# Minibinder variants against a DUF1579 domain-containing protein

The target is a DUF1579 domain-containing protein from Pseudomonadota.

Target sequence: MAASWLLVFSLAASAVPPVAEPAVTPASAPACSATEHRQFDFWAGDWVVTRPDTGAELGRNTISHAAGACLLREHWRGGSGFEGHSLNAYDRRRGAWMQVWVGADGVVLRLEGGLRDGAMVLEGELPQASGGVQRQRITWTPAADGSVTQHWQVSDDDGGSWRTSFLGVYRRAGAAGEADQARGEPGSGEGAPKP

Starting binder sequence: MNDDIKPENLKFIKKEIKGDKSVYTLYDKKKDDLVVVTSKKGSESAGAIIYQRDKKGKFEPSGKVYEDFDKEDLEEIVKRR

The two are predicted to dock like this:
Amino acid sequence: MAASWLLVFSLAASAVPPVAEPAVTPASAPACSATEHRQFDFWAGDWVVTRPDTGAELGRNTISHAAGACLLREHWRGGSGFEGHSLNAYDRRRGAWMQVWVGADGVVLRLEGGLRDGAMVLEGELPQASGGVQRQRITWTPAADGSVTQHWQVSDDDGGSWRTSFLGVYRRAGAAGEADQARGEPGSGEGAPKP
Amino acid sequence: MNDDIKPENLKFIKKEIKGDKSVYTLYDKKKDDLVVVTSKKGSESAGAIIYQRDKKGKFEPSGKVYEDFDKEDLEEIVKRR
């Protein structure tokens, strides 16, 4: 069979390069490195938590990164010995932050939300033992001095009115203000609750 | 300010000692709630766990907990019994 000269198209001059496999797997960013994943980092740390109107210590809270930078874990220790834990993460597929809280009273809260005007706002519903549903709204507001205010509100009328369940100011353990309060005492706080 | 608890509405039911903690069971007659207050030795204030009745009349945790229950209020409530 003679080579067919009928196929003398200049295919070489117009050749599309072969589809190559990717030459390199792109260097990947670390997991959980998007801007949204850092939105709650202001809450990470070891904290003394006080009531803003009196300065009384309500408890201590440790919020630690875990699972790399993907998870914030909370360990609340109130002055009374109550404690609770939460897991906090940005759920990229839902486009929202989530929290699951479990307190030593056995109550489980599930909250979702995100940044709103520079504050983290998480909301959820808690079925009441008596029937009906109480709405929960928790706001963490960072301040320029490094403190954080946590305001927890509840509604029994589906958001028609809200009342305060918890209000606390977070200051980092070992800060100058704590030195005035503690005179060098170690933080020993065991567990008061919050959501 | 805690909007949910008014000490004048609380009635003392019982006290239990658990190590360095005193646990007080109080009844809120206006709300029909139990208020369980834990006073830890050396703490500035006490912690309160609120229990509400379920549909069968059993008290269950409400999810409300406060760490700023005033110990002087607690003493006054016990004295009133």

All structures and effects on binding described here are computed, and none has been tested by experiment.

1. With p.Asp54Glu in the binder, computed binding goes down relative to the starting design. Binder Asp54, on strand 4, rests against target Ala129, which glutamate only grazes, and binder Lys55 loses its contact with target Ser130. A new hydrogen bond from binder Glu44 to the target's Glu57 backbone apparently does not compensate. Since the charge is unchanged, the extra length is the likely problem.

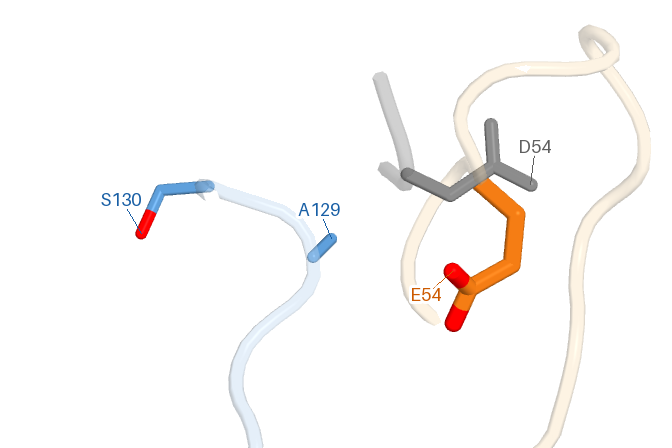
The p.Asp54Glu site beside target Ala129 and Ser130, with the old side chain in gray, the new one in orange and target residues in blue. Only one of the repeated predictions is pictured each time, with dashes for its possible hydrogen bonds; some don't hold up in repeat predictions, and the text doesn't count them.

2. The loop mutation p.Ser43Gln leaves predicted binding about the same. Glutamine keeps serine's hydrogen bond to the backbone of target Gly79, and both it and binder Glu67 now lie against that glycine. Either polar side chain seems adequate, and the starting design remains the running best.

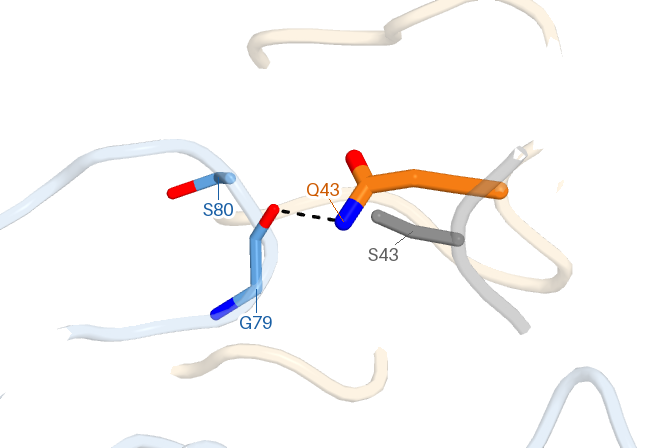
The p.Ser43Gln site with target Gly79 and Ser80.

3. Variant p.Ser62Leu/p.Gly63Thr/p.Glu67Val is predicted to bind far worse. Binder loop residues Ser62 and Gly63 originally just brush the target, whereas Glu67 lies against target Leu58 and Gly78 and hydrogen-bonds to the side chain and backbone of target Ser80. Valine's side chain cannot form such bonds, but the variant has no reliable modeled placement, and no single mutation can be blamed.

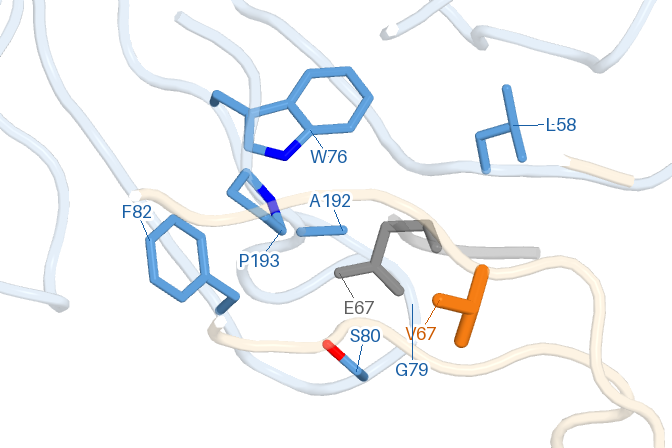
The p.Glu67Val site, overlaid on the earlier design's pose, near target Leu58, Trp76, Ser80 and Phe82.

4. On its own, p.Glu67Asp is predicted to destabilize the complex. Aspartate retains the charge and a hydrogen bond to target Ser80, but loses the bond to that residue's backbone and the packing against target Leu58 and Gly78. Binder Lys55 and Pro61 also lose contacts. This suggests that glutamate's reach matters and that negative charge alone is insufficient.

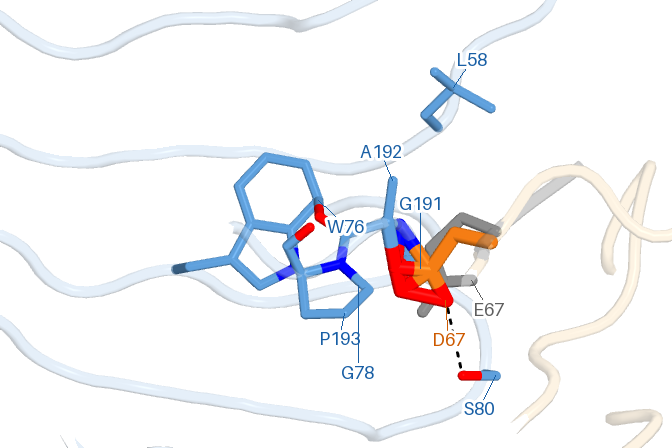
The p.Glu67Asp site with target Leu58, Trp76, Gly78 and Ser80.

5. For p.Pro61Phe/p.Val65Ile/p.Glu67Asp, computed binding falls steeply. In the running best, binder Pro61 on strand 5 meets target Asp105, and binder loop residue Val65 sits against target Phe82 and Pro193. Enlarging both may add to the cost of shortening binder Glu67, although the modeled arrangement is too uncertain to show how.

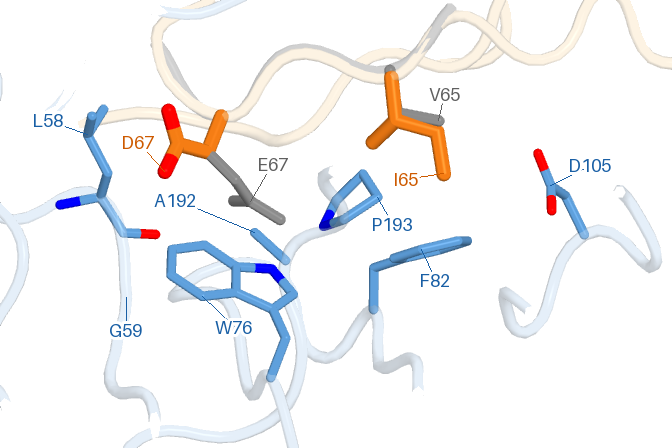
The p.Val65Ile/p.Glu67Asp sites, overlaid on the earlier design's pose, near target Leu58, Trp76, Phe82 and Pro193.

6. The aromatic set p.Asp4Tyr/p.Glu60Phe/p.Gly63Trp is predicted to bind worse. Binder Trp63 spreads over target Val107, Leu126, Gln134, Gln136, Trp152 and Val154, hydrogen-bonding to Gln134, while binder Phe60 keeps glutamate's contact with target Ala129. However, binder Tyr4 replaces a salt bridge to target Arg163 with simple packing. The binder also shifts, losing contacts made by its Ile49, Gln52 and Lys55. These losses plausibly outweigh the added surface, though the mutations are not separated.

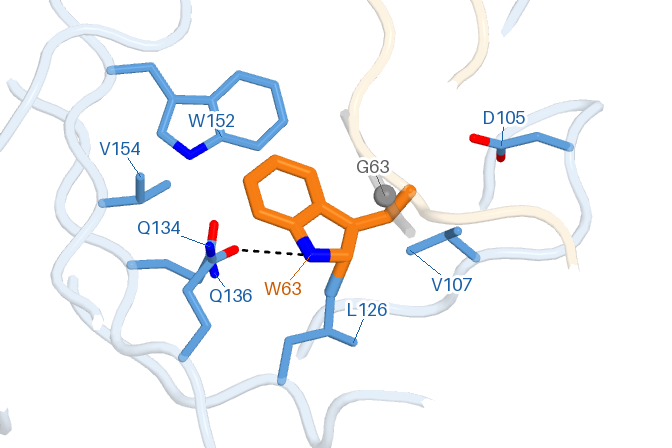
The p.Gly63Trp site among target Val107, Leu126, Gln134, Trp152 and Val154.

7. With p.Ser45Phe, computed binding goes up. The binder's loop serine has no lasting contact with the target, whereas phenylalanine lies against target Arg51, Ala56 and Leu58. Its ring probably suits the nonpolar surface offered by alanine, leucine and the arginine stem. Binder Ile49 gains contact with target Asp105, and binder Glu67 trades its contacts with target Gly78 and the Ser80 backbone for packing and a hydrogen bond with target Trp76. This variant becomes the running best.

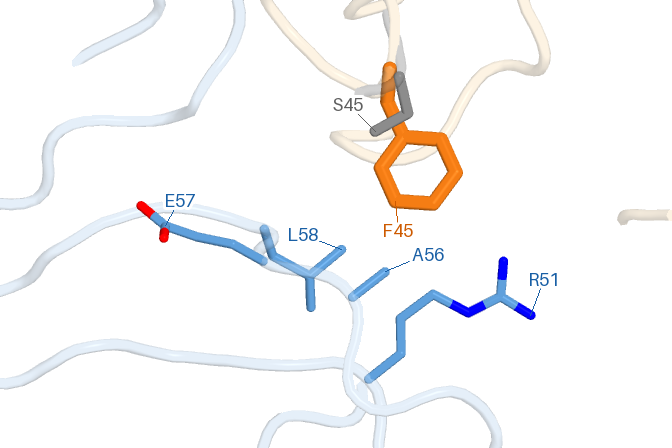
The p.Ser45Phe site with target Arg51, Ala56, Glu57 and Leu58.

8. Adding p.Phe12Tyr makes no appreciable difference to predicted binding. Neither ring at this strand 1 position engages the target steadily. Binder Phe45 loses its packing against target Arg51 and Leu58 without evident cost, a reason to read individual modeled contacts cautiously. The running best stays as it is.

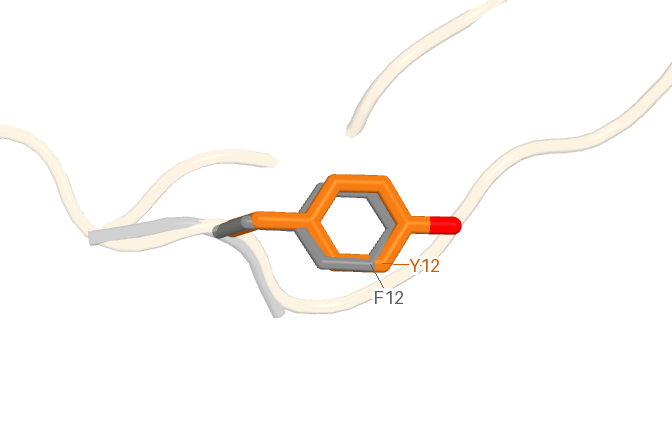
The p.Phe12Tyr site, with no target residue close enough to draw.

9. The loop mutation p.Lys64Leu is predicted to stabilize the complex. Lysine places a positive charge near target Arg163, while leucine is neutral and settles against target Val154. Relief of repulsion and new hydrophobic packing probably both help. Binder Ser43, Phe45 and Gln52 also gain contacts, although binder Asp68 draws away from target Leu58. The mutation joins p.Ser45Phe in the running best.

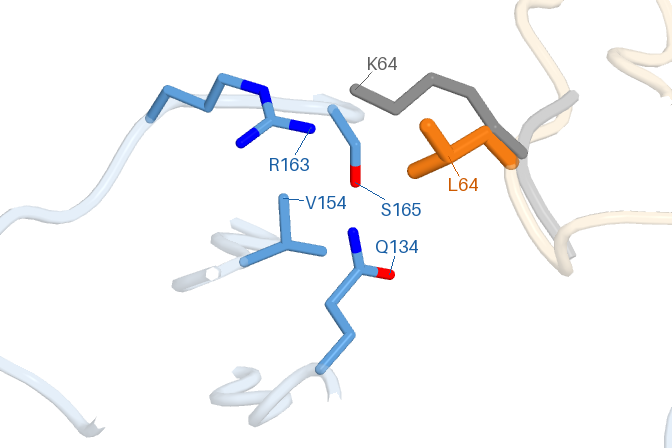
The p.Lys64Leu site with target Gln134, Val154, Arg163 and Ser165.

10. Computed binding holds roughly steady with p.Phe12Tyr/p.Ser22Thr/p.Glu75Lys. These binder positions lie on strand 1, strand 2 and helix 1, and none has a persistent target contact before or after. That may explain why even a charge reversal is tolerated. The variant is not carried forward.

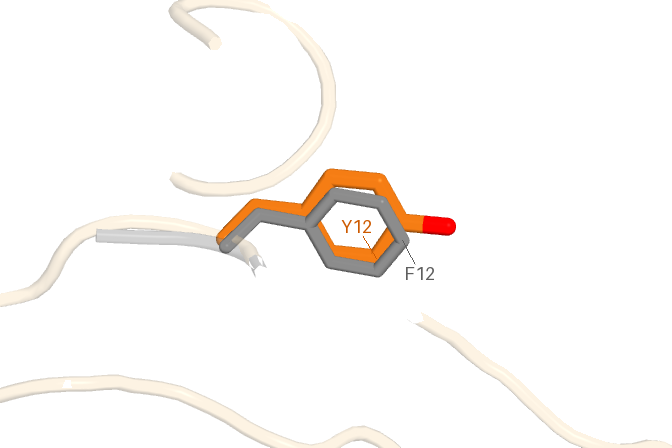
A close-up of p.Phe12Tyr, with no target residue within drawing range.

11. The single mutation p.Glu67Phe sends computed binding sharply down. In the running best, binder Glu67 hydrogen-bonds to target Trp76 and packs against it and target Phe82. Phenylalanine keeps the packing and adds target Phe166, but cannot make the hydrogen bond, and binder Phe45 loses contact with target Glu57. Despite its aromatic lining, this site appears to need a polar partner.

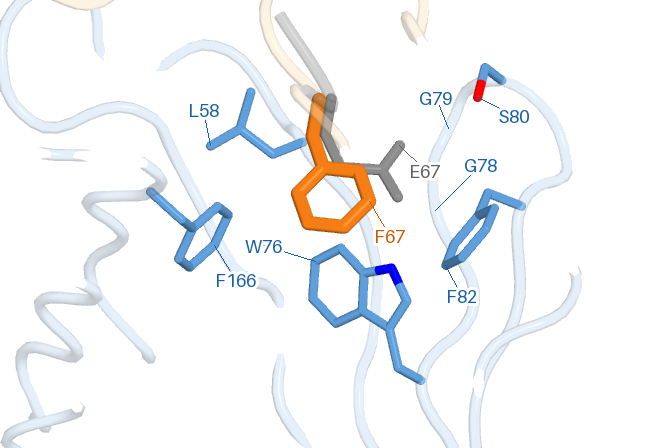
The p.Glu67Phe site among target Trp76, Ser80, Phe82 and Phe166.

12. Together, p.Glu44Lys/p.Asp54Glu/p.Glu67Ile are predicted to destabilize the complex greatly. They reverse the charge of a binder loop residue touching target Ala56, lengthen the acid beside target Ala129 and remove the carboxylate bonded to target Trp76. The latter changes echo variants 1 and 11, but this binder cannot be placed with confidence, so its new contacts are unknown.

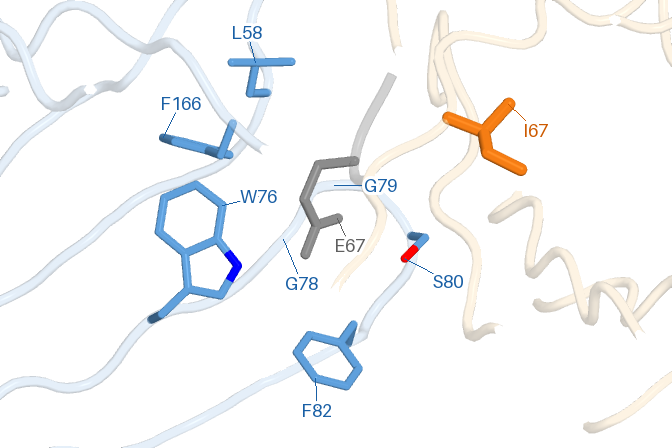
The p.Glu67Ile site, overlaid on the earlier design's pose, near target Trp76, Ser80, Phe82 and Phe166.

13. Variant p.Phe12Tyr/p.Gln52Lys/p.Glu75Lys is predicted to bind better. Binder Gln52, on strand 4, hydrogen-bonds with target Gln128, Ser130 and the Ala129 backbone, yet its lysine replacement holds no regular contact. Binder Lys55 regains target Ser130, while binder positions 12 and 75 stay out of the interface. The contacts do not readily explain the gain. Variant 10 points toward p.Gln52Lys as the cause, but that mutation is never tried alone. All three mutations enter the running best.

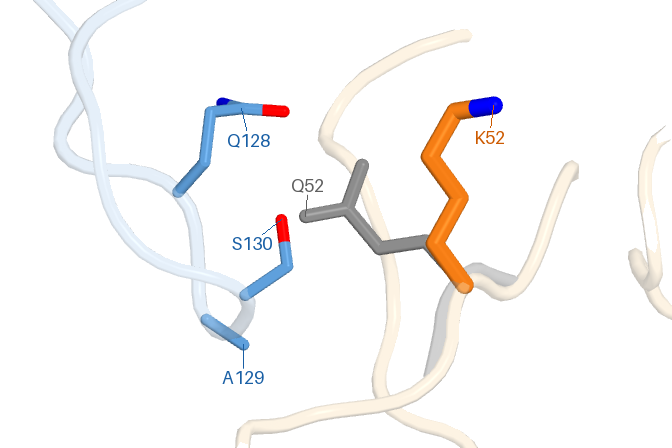
The p.Gln52Lys site with target Gln128, Ala129 and Ser130.

14. With p.Asp54Val/p.Lys55His/p.Asp68Ala, computed binding drops markedly. Binder Val54 still meets target Ala129, but binder His55 lets go of target Ser130. Binder loop residue Ala68 packs against target Leu58 and bonds through its backbone to target Arg51, residues that aspartate only skims. The whole binder shifts, and its Asp4 loses the salt bridge to target Arg163 while its Lys40 and Ser43 lose packing. As in variant 6, local gains seem unable to repay losses elsewhere.

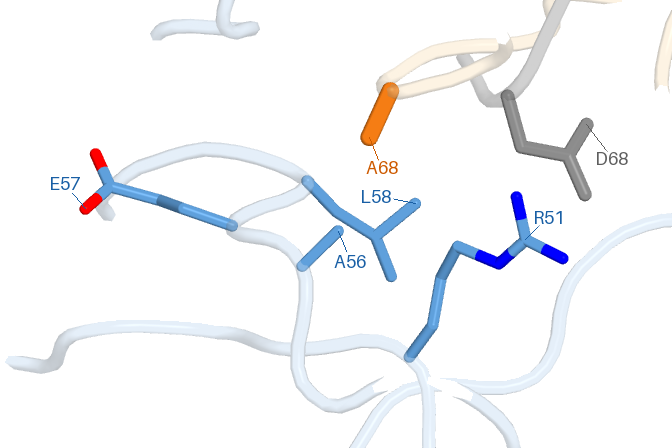
The p.Asp68Ala site with target Arg51, Ala56, Glu57 and Leu58.

15. The binder carrying p.Ser43Val/p.Phe45Val/p.Leu64Ile is predicted to bind much worse. Its Val43 preserves contact with target Gly79, but its Val45 scarcely reaches the patch that phenylalanine covers, and its Ile64 only grazes target Val154. Binder Lys40 and Glu44 lose packing too. Hydrophobicity alone seems insufficient in these loops, where size and branching probably matter, though each mutation's share is unresolved.

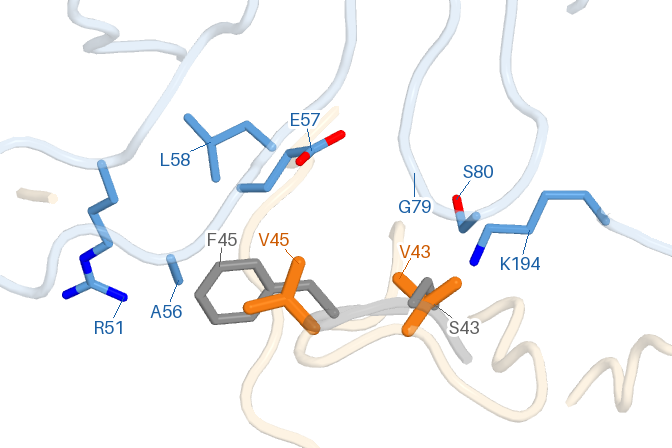
The p.Ser43Val/p.Phe45Val sites with target Arg51, Ala56, Glu57, Leu58 and Gly79.

16. Introducing p.Arg53Glu/p.Val65Ala/p.Glu67Val brings a large fall in computed binding. Beforehand, binder Arg53 on strand 4 hardly meets the target, binder Val65 rests on target Phe82, and binder Glu67 hydrogen-bonds to target Trp76 and Ser80. Reduced packing and lost hydrogen bonds are plausible causes, but there is no dependable model of the new interface.

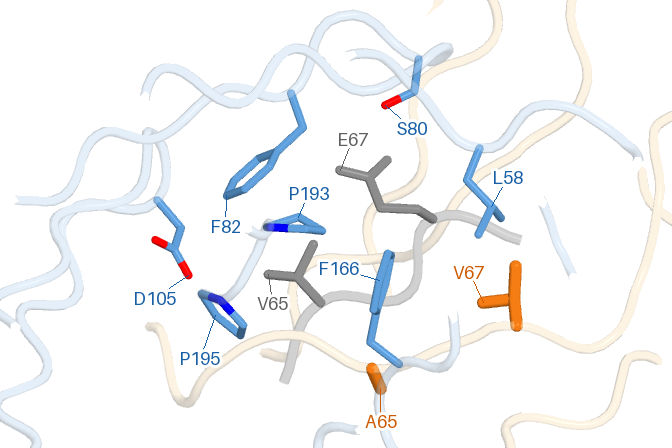
The p.Val65Ala/p.Glu67Val sites, overlaid on the earlier design's pose, near target Ser80, Phe82 and Pro193.

17. Variant p.Thr38Asn/p.Gly47Ser/p.Glu67Ile is predicted to destabilize the complex severely. Binder positions 38 and 47, on strands 3 and 4, make at most glancing contacts before and after. Binder Ile67 nestles among target Leu58, Trp76, Phe82 and Phe166 but lacks glutamate's hydrogen bonds. Binder Asp68 gains a salt bridge to target Arg51, while binder Ser43, Glu44 and Phe45 lose contacts. The result fits a polar requirement at binder position 67 without isolating it.

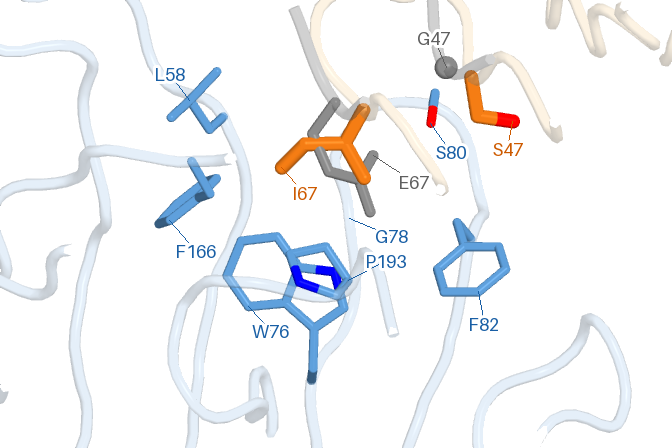
The p.Gly47Ser/p.Glu67Ile sites with target Leu58, Trp76, Ser80, Phe82 and Phe166.

The best design overall is variant 13, which carries p.Phe12Tyr/p.Ser45Phe/p.Gln52Lys/p.Lys64Leu/p.Glu75Lys. It is predicted to bind far better than the starting design, and its interface is modeled with confidence.

Final binder sequence: MNDDIKPENLKYIKKEIKGDKSVYTLYDKKKDDLVVVTSKKGSEFAGAIIYKRDKKGKFEPSGLVYEDFDKEDLKEIVKRR

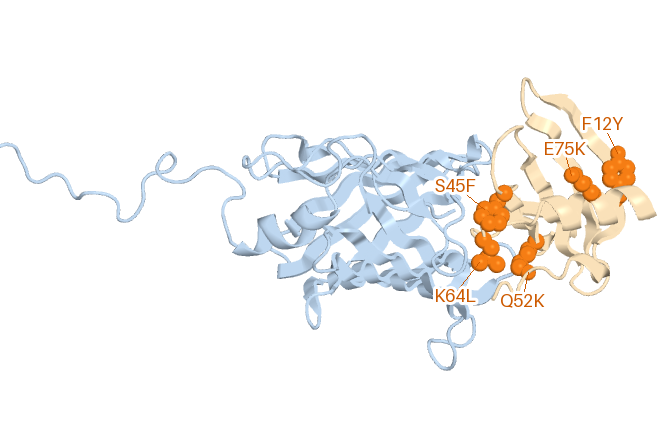
The whole final complex, with the target in pale blue, the binder in pale orange and side chains that differ from the start as orange spheres.

Against this target, the predictions favor a large aromatic side chain at binder position 45, covering target Arg51, Ala56, Glu57 and Leu58. At binder position 64 they favor leucine, which reaches target Val154 without placing a positive charge beside target Arg163. At binder position 67 they favor glutamate, apparently because it has both the length and the polarity to bond with target Trp76 and Ser80. Every variant that replaces it has lower computed binding, including the single changes to aspartate and phenylalanine.

With less direct support, the models favor keeping binder Asp4 paired with target Arg163, binder Ile49 and Val65 on target Phe82, and binder Pro61 against target Asp105 and Val107. Beside target Ala129 and Ser130, the favored binder arrangement is a short acid at 54 and lysine at 55, with Lys52 supported only in combination. The predictions argue against nonpolar replacements for binder Glu67, lengthening binder Asp54, switching binder positions 43, 45 and 64 together to beta-branched residues, and combinations that gain local packing while shifting the binder off its existing contacts.